Scientist: The surface this nanobody covers is a pair of helices and a neighbouring strand on a plasmid stabilisation system protein from Shewanella.

The target sequence is: MNNALEILYTEAFKADVKIAINWKSKVIGLAEARDLIKGLLRDIDNQIRLFPESGSQIDFVPIGVHYSALLKGDYRAVYKIEQDSSGKMTIYLLMFCHQRMDYQTLMRQRHMMKIMNK

The starting nanobody is: QVQLVESGGGLVQPGGSLRLSCAASGFNIGNRFMGWYRQAPGKQRELVARFIPGLFAEYADSVKGRFTISGDNAKNTVYLQMNSLKPEDTAVYYCNAGTFGRSPGANAPEYWGQGTQVTVSS

This is the structural model for those sequences.
Amino acid sequence: MNNALEILYTEAFKADVKIAINWKSKVIGLAEARDLIKGLLRDIDNQIRLFPESGSQIDFVPIGVHYSALLKGDYRAVYKIEQDSSGKMTIYLLMFCHQRMDYQTLMRQRHMMKIMNK
Amino acid sequence: QVQLVESGGGLVQPGGSLRLSCAASGFNIGNRFMGWYRQAPGKQRELVARFIPGLFAEYADSVKGRFTISGDNAKNTVYLQMNSLKPEDTAVYYCNAGTFGRSPGANAPEYWGQGTQVTVSS
């Protein structure tokens, strides 16, 4: 059985990364900000592939939705894990933000907006 | 079922340009790590360019400034614009859907196209 693990970069995650690069570039310059954040994403991707369930859990009580959060450097990636009946694991990278941001409130807001748009 | 189909190869004179296309099906290119590799006769397959569409691109030193990787999510197609072509660029070019962080093959599925021949000859 192939234990394939896919990591998917959602549009929301990619938009968050661009915002993070833009803000960091005001401090250390664009080239350095891109290199820094690219390196963090490589480390995040590597850790998830090795230990997909090692992130901190985020629980939303009303609907029981589970997300994971992983801190690398000054940034946090929020992701969810989906596993099918064959054991294939798909990781959705959902949010990327600076560690000072209240990522749990932001995830609740994004989740509530998804529900309301149904 | 994932499928990658390359096109746009051909014969071109030194200094010329070519645009390679890689039409993908079975997944969205915009949320995956995509790339171009090439293999010349008697040599190992080498990275040319790779990216997550809309974020980062990395290039082999030998092609920096001459080649550009890009994507069109609406057409689910990845491109390689090759300018200022040299005889050394002669190779079969392969499209790849692979991994960002680790070497190909570890805990991650890789998908390859059939390849398209690029020949740069005077």
């Amino acid at each position: 059985m192939n234990n394939a693990l896919e990591i998917l970069y959602t549009e929301a995650f990619k938009a968050d990364v661009k915002i993070a690069i833009n803000w960091k570039s005001k401090v250390i310059g664009l080239a350095e900000a891109r290199d820094l954040i690219k390196g963090l994403l490589r480390d995040i991707d590597n850790q998830i592939r090795l230990f997909p369930e090692s992130g901190s859990q985020i629980d939303f009580v009303p609907i029981g939705v589970h997300y994971s959060a992983l801190l690398k450097g000054d940034y946090r990636a929020v992701y969810k894990i989906e596993q099918d009946s064959s054991g294939k694991m798909t990781i959705y990278l959902l949010m990327f933000c600076h560690q000072r941001m209240d990522y749990q409130t932001l995830m609740r807001q994004r989740h509530m907006m998804k529900i309301m748009n149904k | 079922q994932v499928q990658l189909v390359e096109s746009g190869g051909g014969l071109v004179q030194p200094g010329g340009s070519l645009r390679l296309s890689c039409a993908a099906s079975g997944f969205n290119i915009g949320n995956r790590f995509m790339g171009w590799y090439r293999q010349a006769p008697g040599k190992q397959r080498e990275l040319v360019a790779r990216f997550i569409p809309g974020l980062f691109a990395e290039y082999a030193d030998s092609v920096k400034g001459r080649f550009t990787i890009s994507g069109d999510n609406a057409k689910n197609t990845v491109y390689l614009q090759m300018n200022s072509l040299k005889p050394e660029d002669t190779a079969v070019y392969y499209c790849n859907a692979g991994t960002f962080g680790r070497s190909p093959g570890a805990n991650a599925p890789e998908y390859w196209g059939q390849g398209t021949q690029v020949t740069v000859s005077s």

How do they meet?

Colleague: Binder N31 and N107 pair with the strand's backbone, while binder L55, F56 and F100 lie against the helices. Numbering is sequential along each chain, with no antibody scheme. All structures and binding effects here are computed, and none is measured.

Scientist: What do the binder mutations G30->N and P53->G do?

Colleague: Predicted binding is about the same. N30 adds hydrogen bonds to target E11 and K14, and both positions keep their backbone bonds to K14. Such polar contacts may gain little because they replace bonds to water. The starting design remains the current lead.

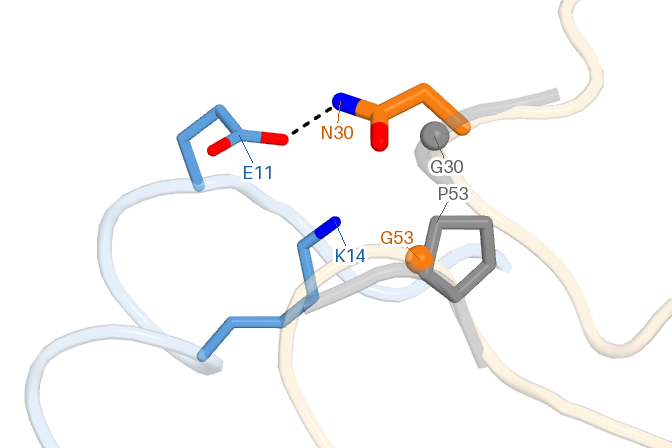
G30->N and P53->G beside target E11 and K14, with old side chains gray, new ones orange and target residues blue. Each close-up shows one of several predicted models, with close polar atoms joined by dashes; the description keeps to bonds found in a majority of the models.

Scientist: And N31->S with P109->I?

Colleague: This mutant is predicted to improve binding and becomes the current lead. S31 keeps its backbone bond to target Y9, though it no longer packs there. Where P109 meets only target E6, I109 also reaches A4, L5 and K88 and forms a backbone bond with L5. Proline lacks a backbone NH, so better strand pairing is a plausible cause, but neither mutation is isolated.

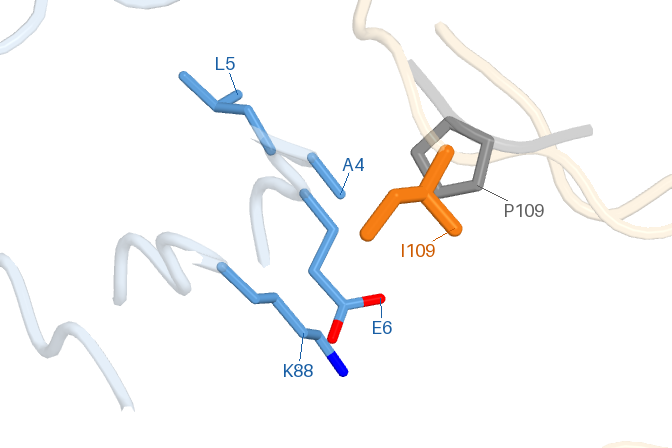
P109->I with target A4, L5, E6 and K88.

Scientist: What about G30->S and L55->Y?

Colleague: They are predicted to impair binding severely. In the current lead, G30 bonds to target K14 and L55 rests against K14, V17 and K18. The mutant cannot be placed reliably, so crowding by tyrosine is only a guess.

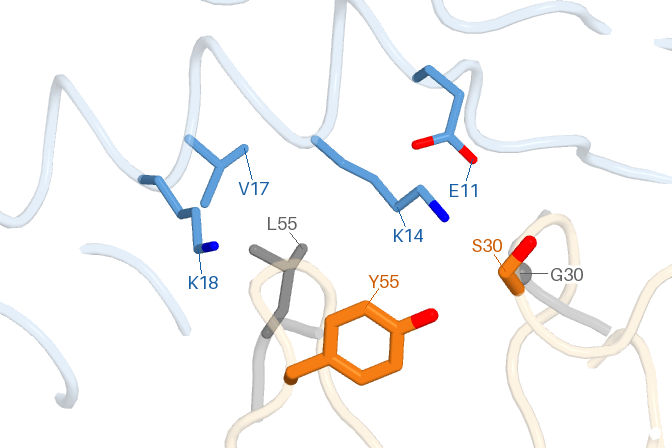
L55->Y and G30->S with target E11, K14, V17 and K18.

Scientist: How do I52->Y and F100->I fare?

Colleague: A large impairment of binding is predicted. F100 spans target K38, L41, R42 and D45, whereas I100 reaches only R42. Y52 still meets target Y9, but binder P53 loses its bond to K14 and binder F56 leaves I37. Thinner helix packing may explain the loss.

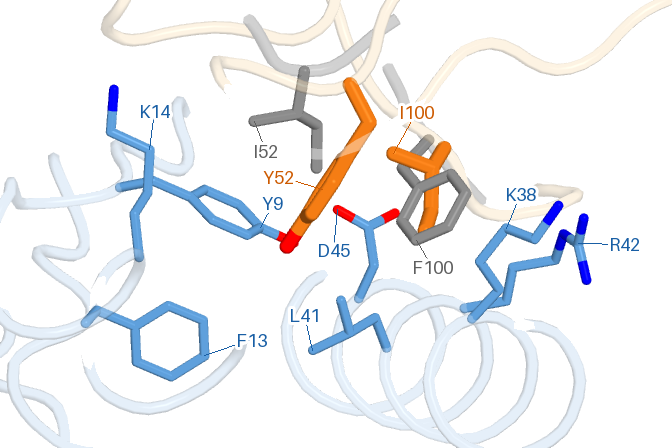
F100->I and I52->Y with target Y9, F13, K14, K38, L41, R42 and D45.

Scientist: And I52->D with F100->L?

Colleague: That pair is predicted to impair binding greatly. No dependable pose emerges to show new contacts. Aspartate would put a charge where I52 covers target Y9, which may be costly.

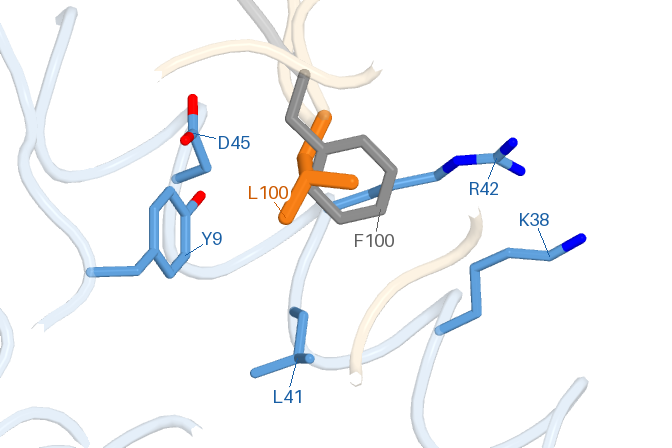
F100->L with target Y9, K38, L41, R42 and D45.

Scientist: What happens with L55->E and R102->W?

Colleague: Predicted binding is sharply impaired, and the pose is uncertain. Replacing R102 removes a positive charge near target R42, but glutamate brings a charge where leucine covers target V17, which could outweigh any relief.

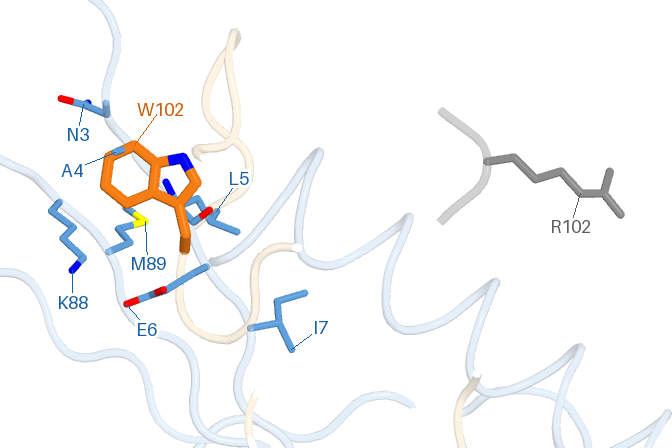
R102->W, laid onto the earlier design's pose, with target N3, A4, L5, E6, I7, K88 and M89.

Scientist: And L55->Q with F100->D?

Colleague: These are also predicted to impair binding heavily, with no trustworthy placement. Both swap a hydrophobic side chain on the helices for a polar one, probably sacrificing buried nonpolar surface.

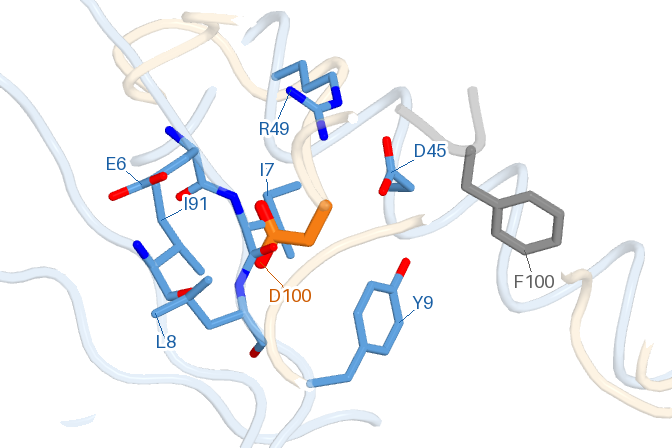
F100->D, laid onto the earlier design's pose, with target E6, I7, L8, Y9, D45, R49 and I91.

Scientist: What do I52->L and G105->V give?

Colleague: A predicted improvement in binding, so both join the current lead. L52 keeps target Y9 and adds K14, while V105 grazes target R49, where glycine has no steady contact. Binder F56 loses target I37. The added packing may more than compensate, though the credit cannot be divided.

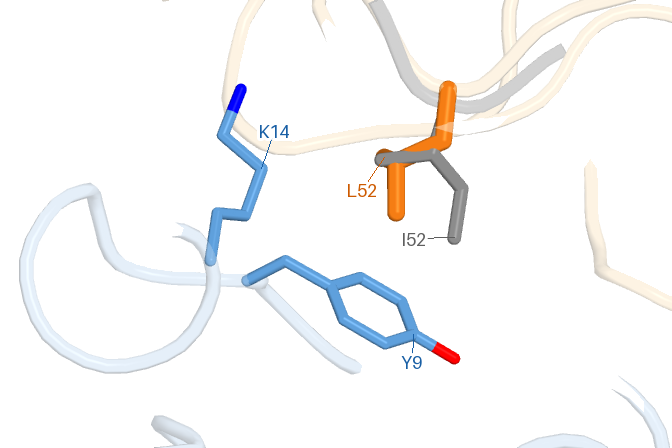
I52->L with target Y9 and K14.

Scientist: How about F33->I and A108->S?

Colleague: Binding is predicted to improve, and both are carried forward. I33 sits against target Y9 as phenylalanine does. A108 only brushes target L5 and R49, but S108 hydrogen-bonds to R49 and packs against it. Binder V105 also settles onto R49, and binder F56 regains target I37. A better hold on R49 may contribute.

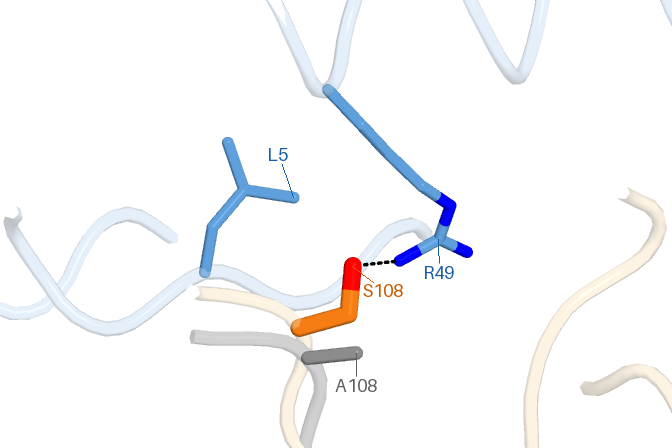
A108->S with target L5 and R49.

Scientist: And F56->D with F100->E?

Colleague: They are predicted to impair binding drastically, leaving no reliable pose. F56 normally covers target V17, I21, R34, I37, K38 and L41, and F100 continues along the helix. Acids might seem suited to so basic a patch, but lysine and arginine have long nonpolar stems, and this surface appears to favor hydrophobic cover.

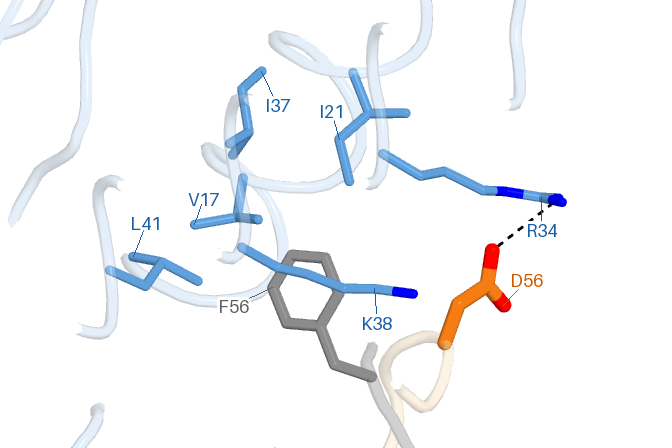
F56->D with target V17, I21, R34, I37, K38 and L41.

Scientist: What about F100->L and S103->I?

Colleague: Predicted binding hardly moves, so the current lead stays. L100 keeps target L41, R42 and D45 but loses K38, and binder F56 loses target V17, I21 and R34. Neither residue at binder position 103 makes steady contact. Since leucine is tolerated here, I52->D is the likelier culprit in the earlier pairing, although the background differs.

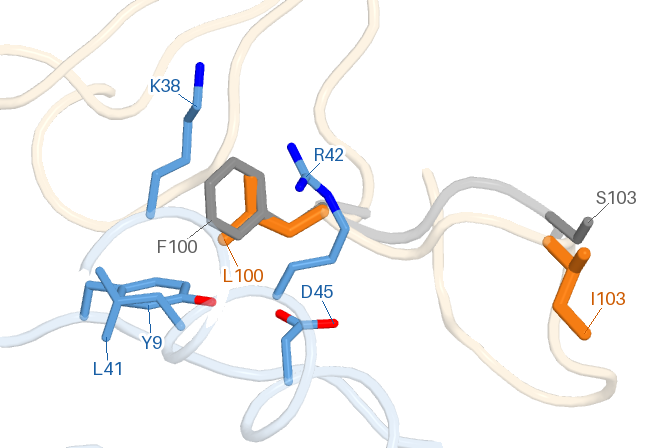
F100->L and S103->I with target Y9, K38, L41, R42 and D45.

Scientist: And I33->Y with P53->F?

Colleague: This mutant is predicted to impair binding. Y33 still meets target Y9 and F53 keeps the backbone bond to K14, while binder S108 loses its packing against target R49. These contacts explain little; added bulk or the loss of proline's rigidity may matter.

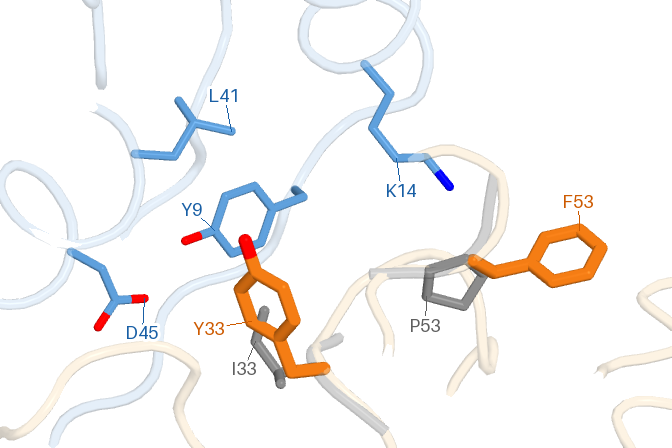
I33->Y and P53->F with target Y9, K14, L41 and D45.

Scientist: What comes of F100->L with R102->T?

Colleague: No real change in binding is predicted. L100 again gives up target K38, with the same losses at binder F56. R102 only skims target R42, and T102 skims R42 and N46, so little seems at stake there.

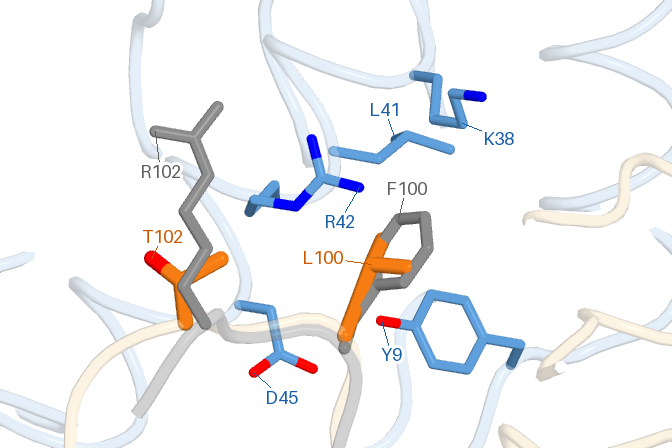
F100->L and R102->T with target Y9, K38, L41, R42 and D45.

Scientist: And S31->I with L55->I?

Colleague: Predicted binding stays level, and neither is kept. I31 adds packing against target Y9 and retains the backbone bond. I55 holds target K14 and K18 but loses V17. The effects may cancel, or both may be small.

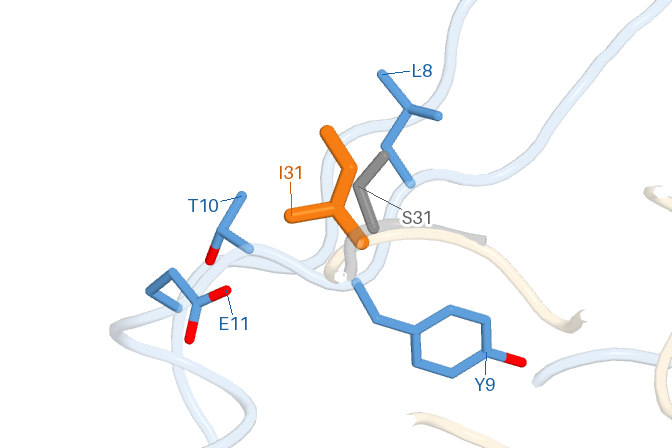
S31->I with target L8, Y9, T10 and E11.

Scientist: How does L55->I do with T99->S?

Colleague: It roughly matches the current lead in predicted binding, without replacing it. S99 lies against target R49 as threonine does, and I55 again misses V17. Binder F56 loses target V17, I21 and R34, so that shift is not specific to F100->L.

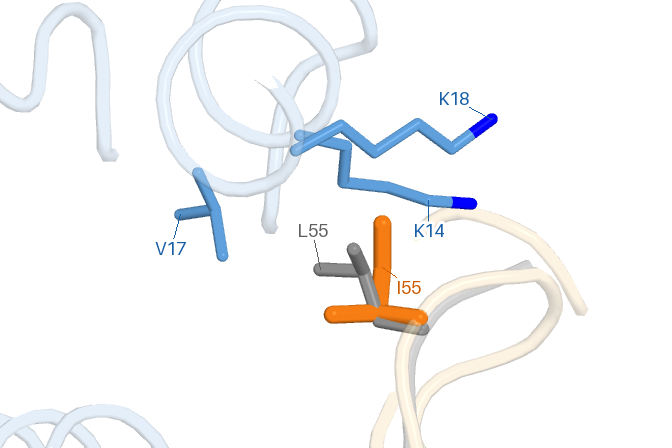
L55->I with target K14, V17 and K18.

Scientist: What about F56->R and Y111->F?

Colleague: They are predicted to impair binding severely, and the mutant has no credible placement. Y111 makes only glancing contact with target E6, so suspicion falls on arginine, which would bring positive charge to the ring's site beside target R34 and K38.

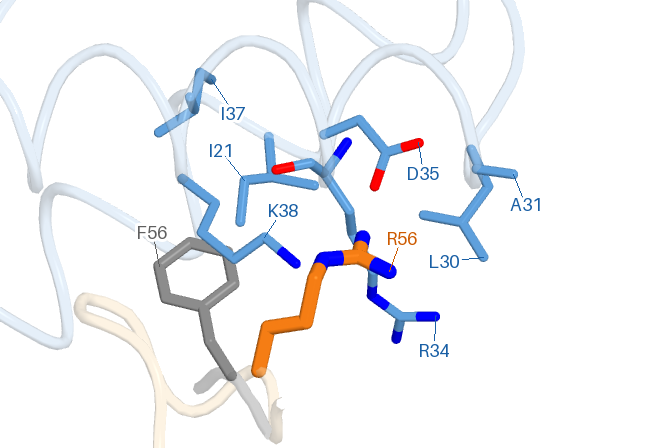
F56->R, laid onto the earlier design's pose, with target I21, L30, A31, R34, D35, I37 and K38.

Scientist: And F100->L with R102->I?

Colleague: Binding is predicted to be essentially unchanged. L100 loses target K38 but keeps its backbone bond to R42, and binder F56 sheds the same contacts as before. I102 lacks even arginine's faint contact with target R42, suggesting that side chain is dispensable.

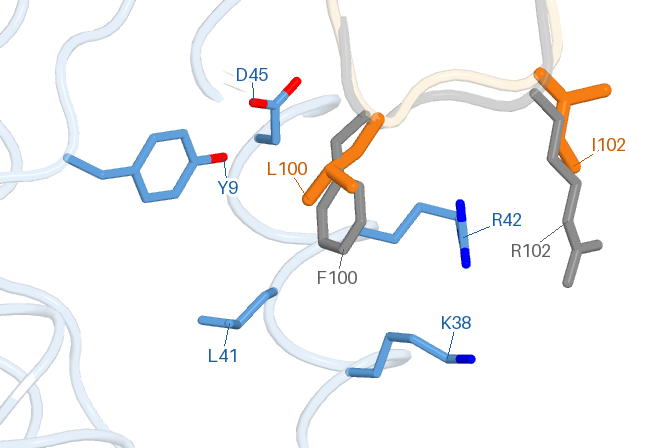
F100->L and R102->I with target Y9, K38, L41, R42 and D45.

Scientist: Which design is best overall?

Colleague: The current lead, carrying N31->S, F33->I, I52->L, G105->V, A108->S and P109->I. It is predicted to bind far better than the start, with a confidently modelled interface.

Its sequence is: QVQLVESGGGLVQPGGSLRLSCAASGFNIGSRIMGWYRQAPGKQRELVARFLPGLFAEYADSVKGRFTISGDNAKNTVYLQMNSLKPEDTAVYYCNAGTFGRSPVANSIEYWGQGTQVTVSS

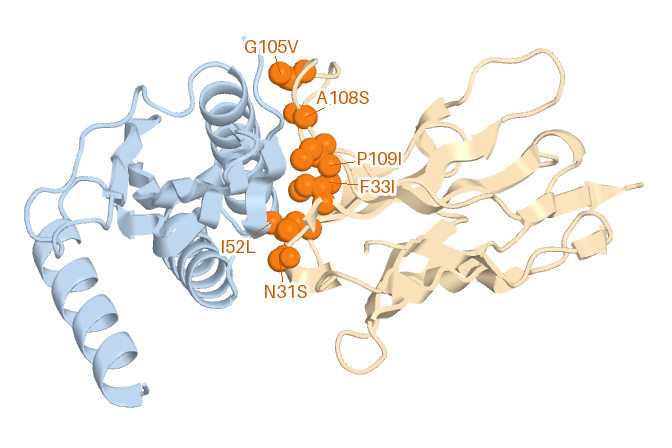
The final complex, with the target pale blue, the binder pale orange and side chains that differ from the start as orange spheres.

Scientist: So what does this target want from a binder?

Colleague: The predictions favor hydrophobic cover on the helices: phenylalanine at binder position 56, phenylalanine or leucine at 100, and leucine or isoleucine at 55. Beside them, binder E58 forms salt bridges with target K38 and R42.

Along the strand, they favor backbone pairing through binder positions 31, 107 and 109, with isoleucine at 109 and aliphatic side chains at 33 and 52 against target Y9. Binder V105 and a small hydrogen-bonding residue at 108 suit target R49, while binder positions 102 and 103 tolerate some variety.

Because the mutations come in pairs, these individual preferences are inferences. The predictions argue against charge at binder positions 52, 55, 56 and 100, and against large aromatics at 52, 53 or 55.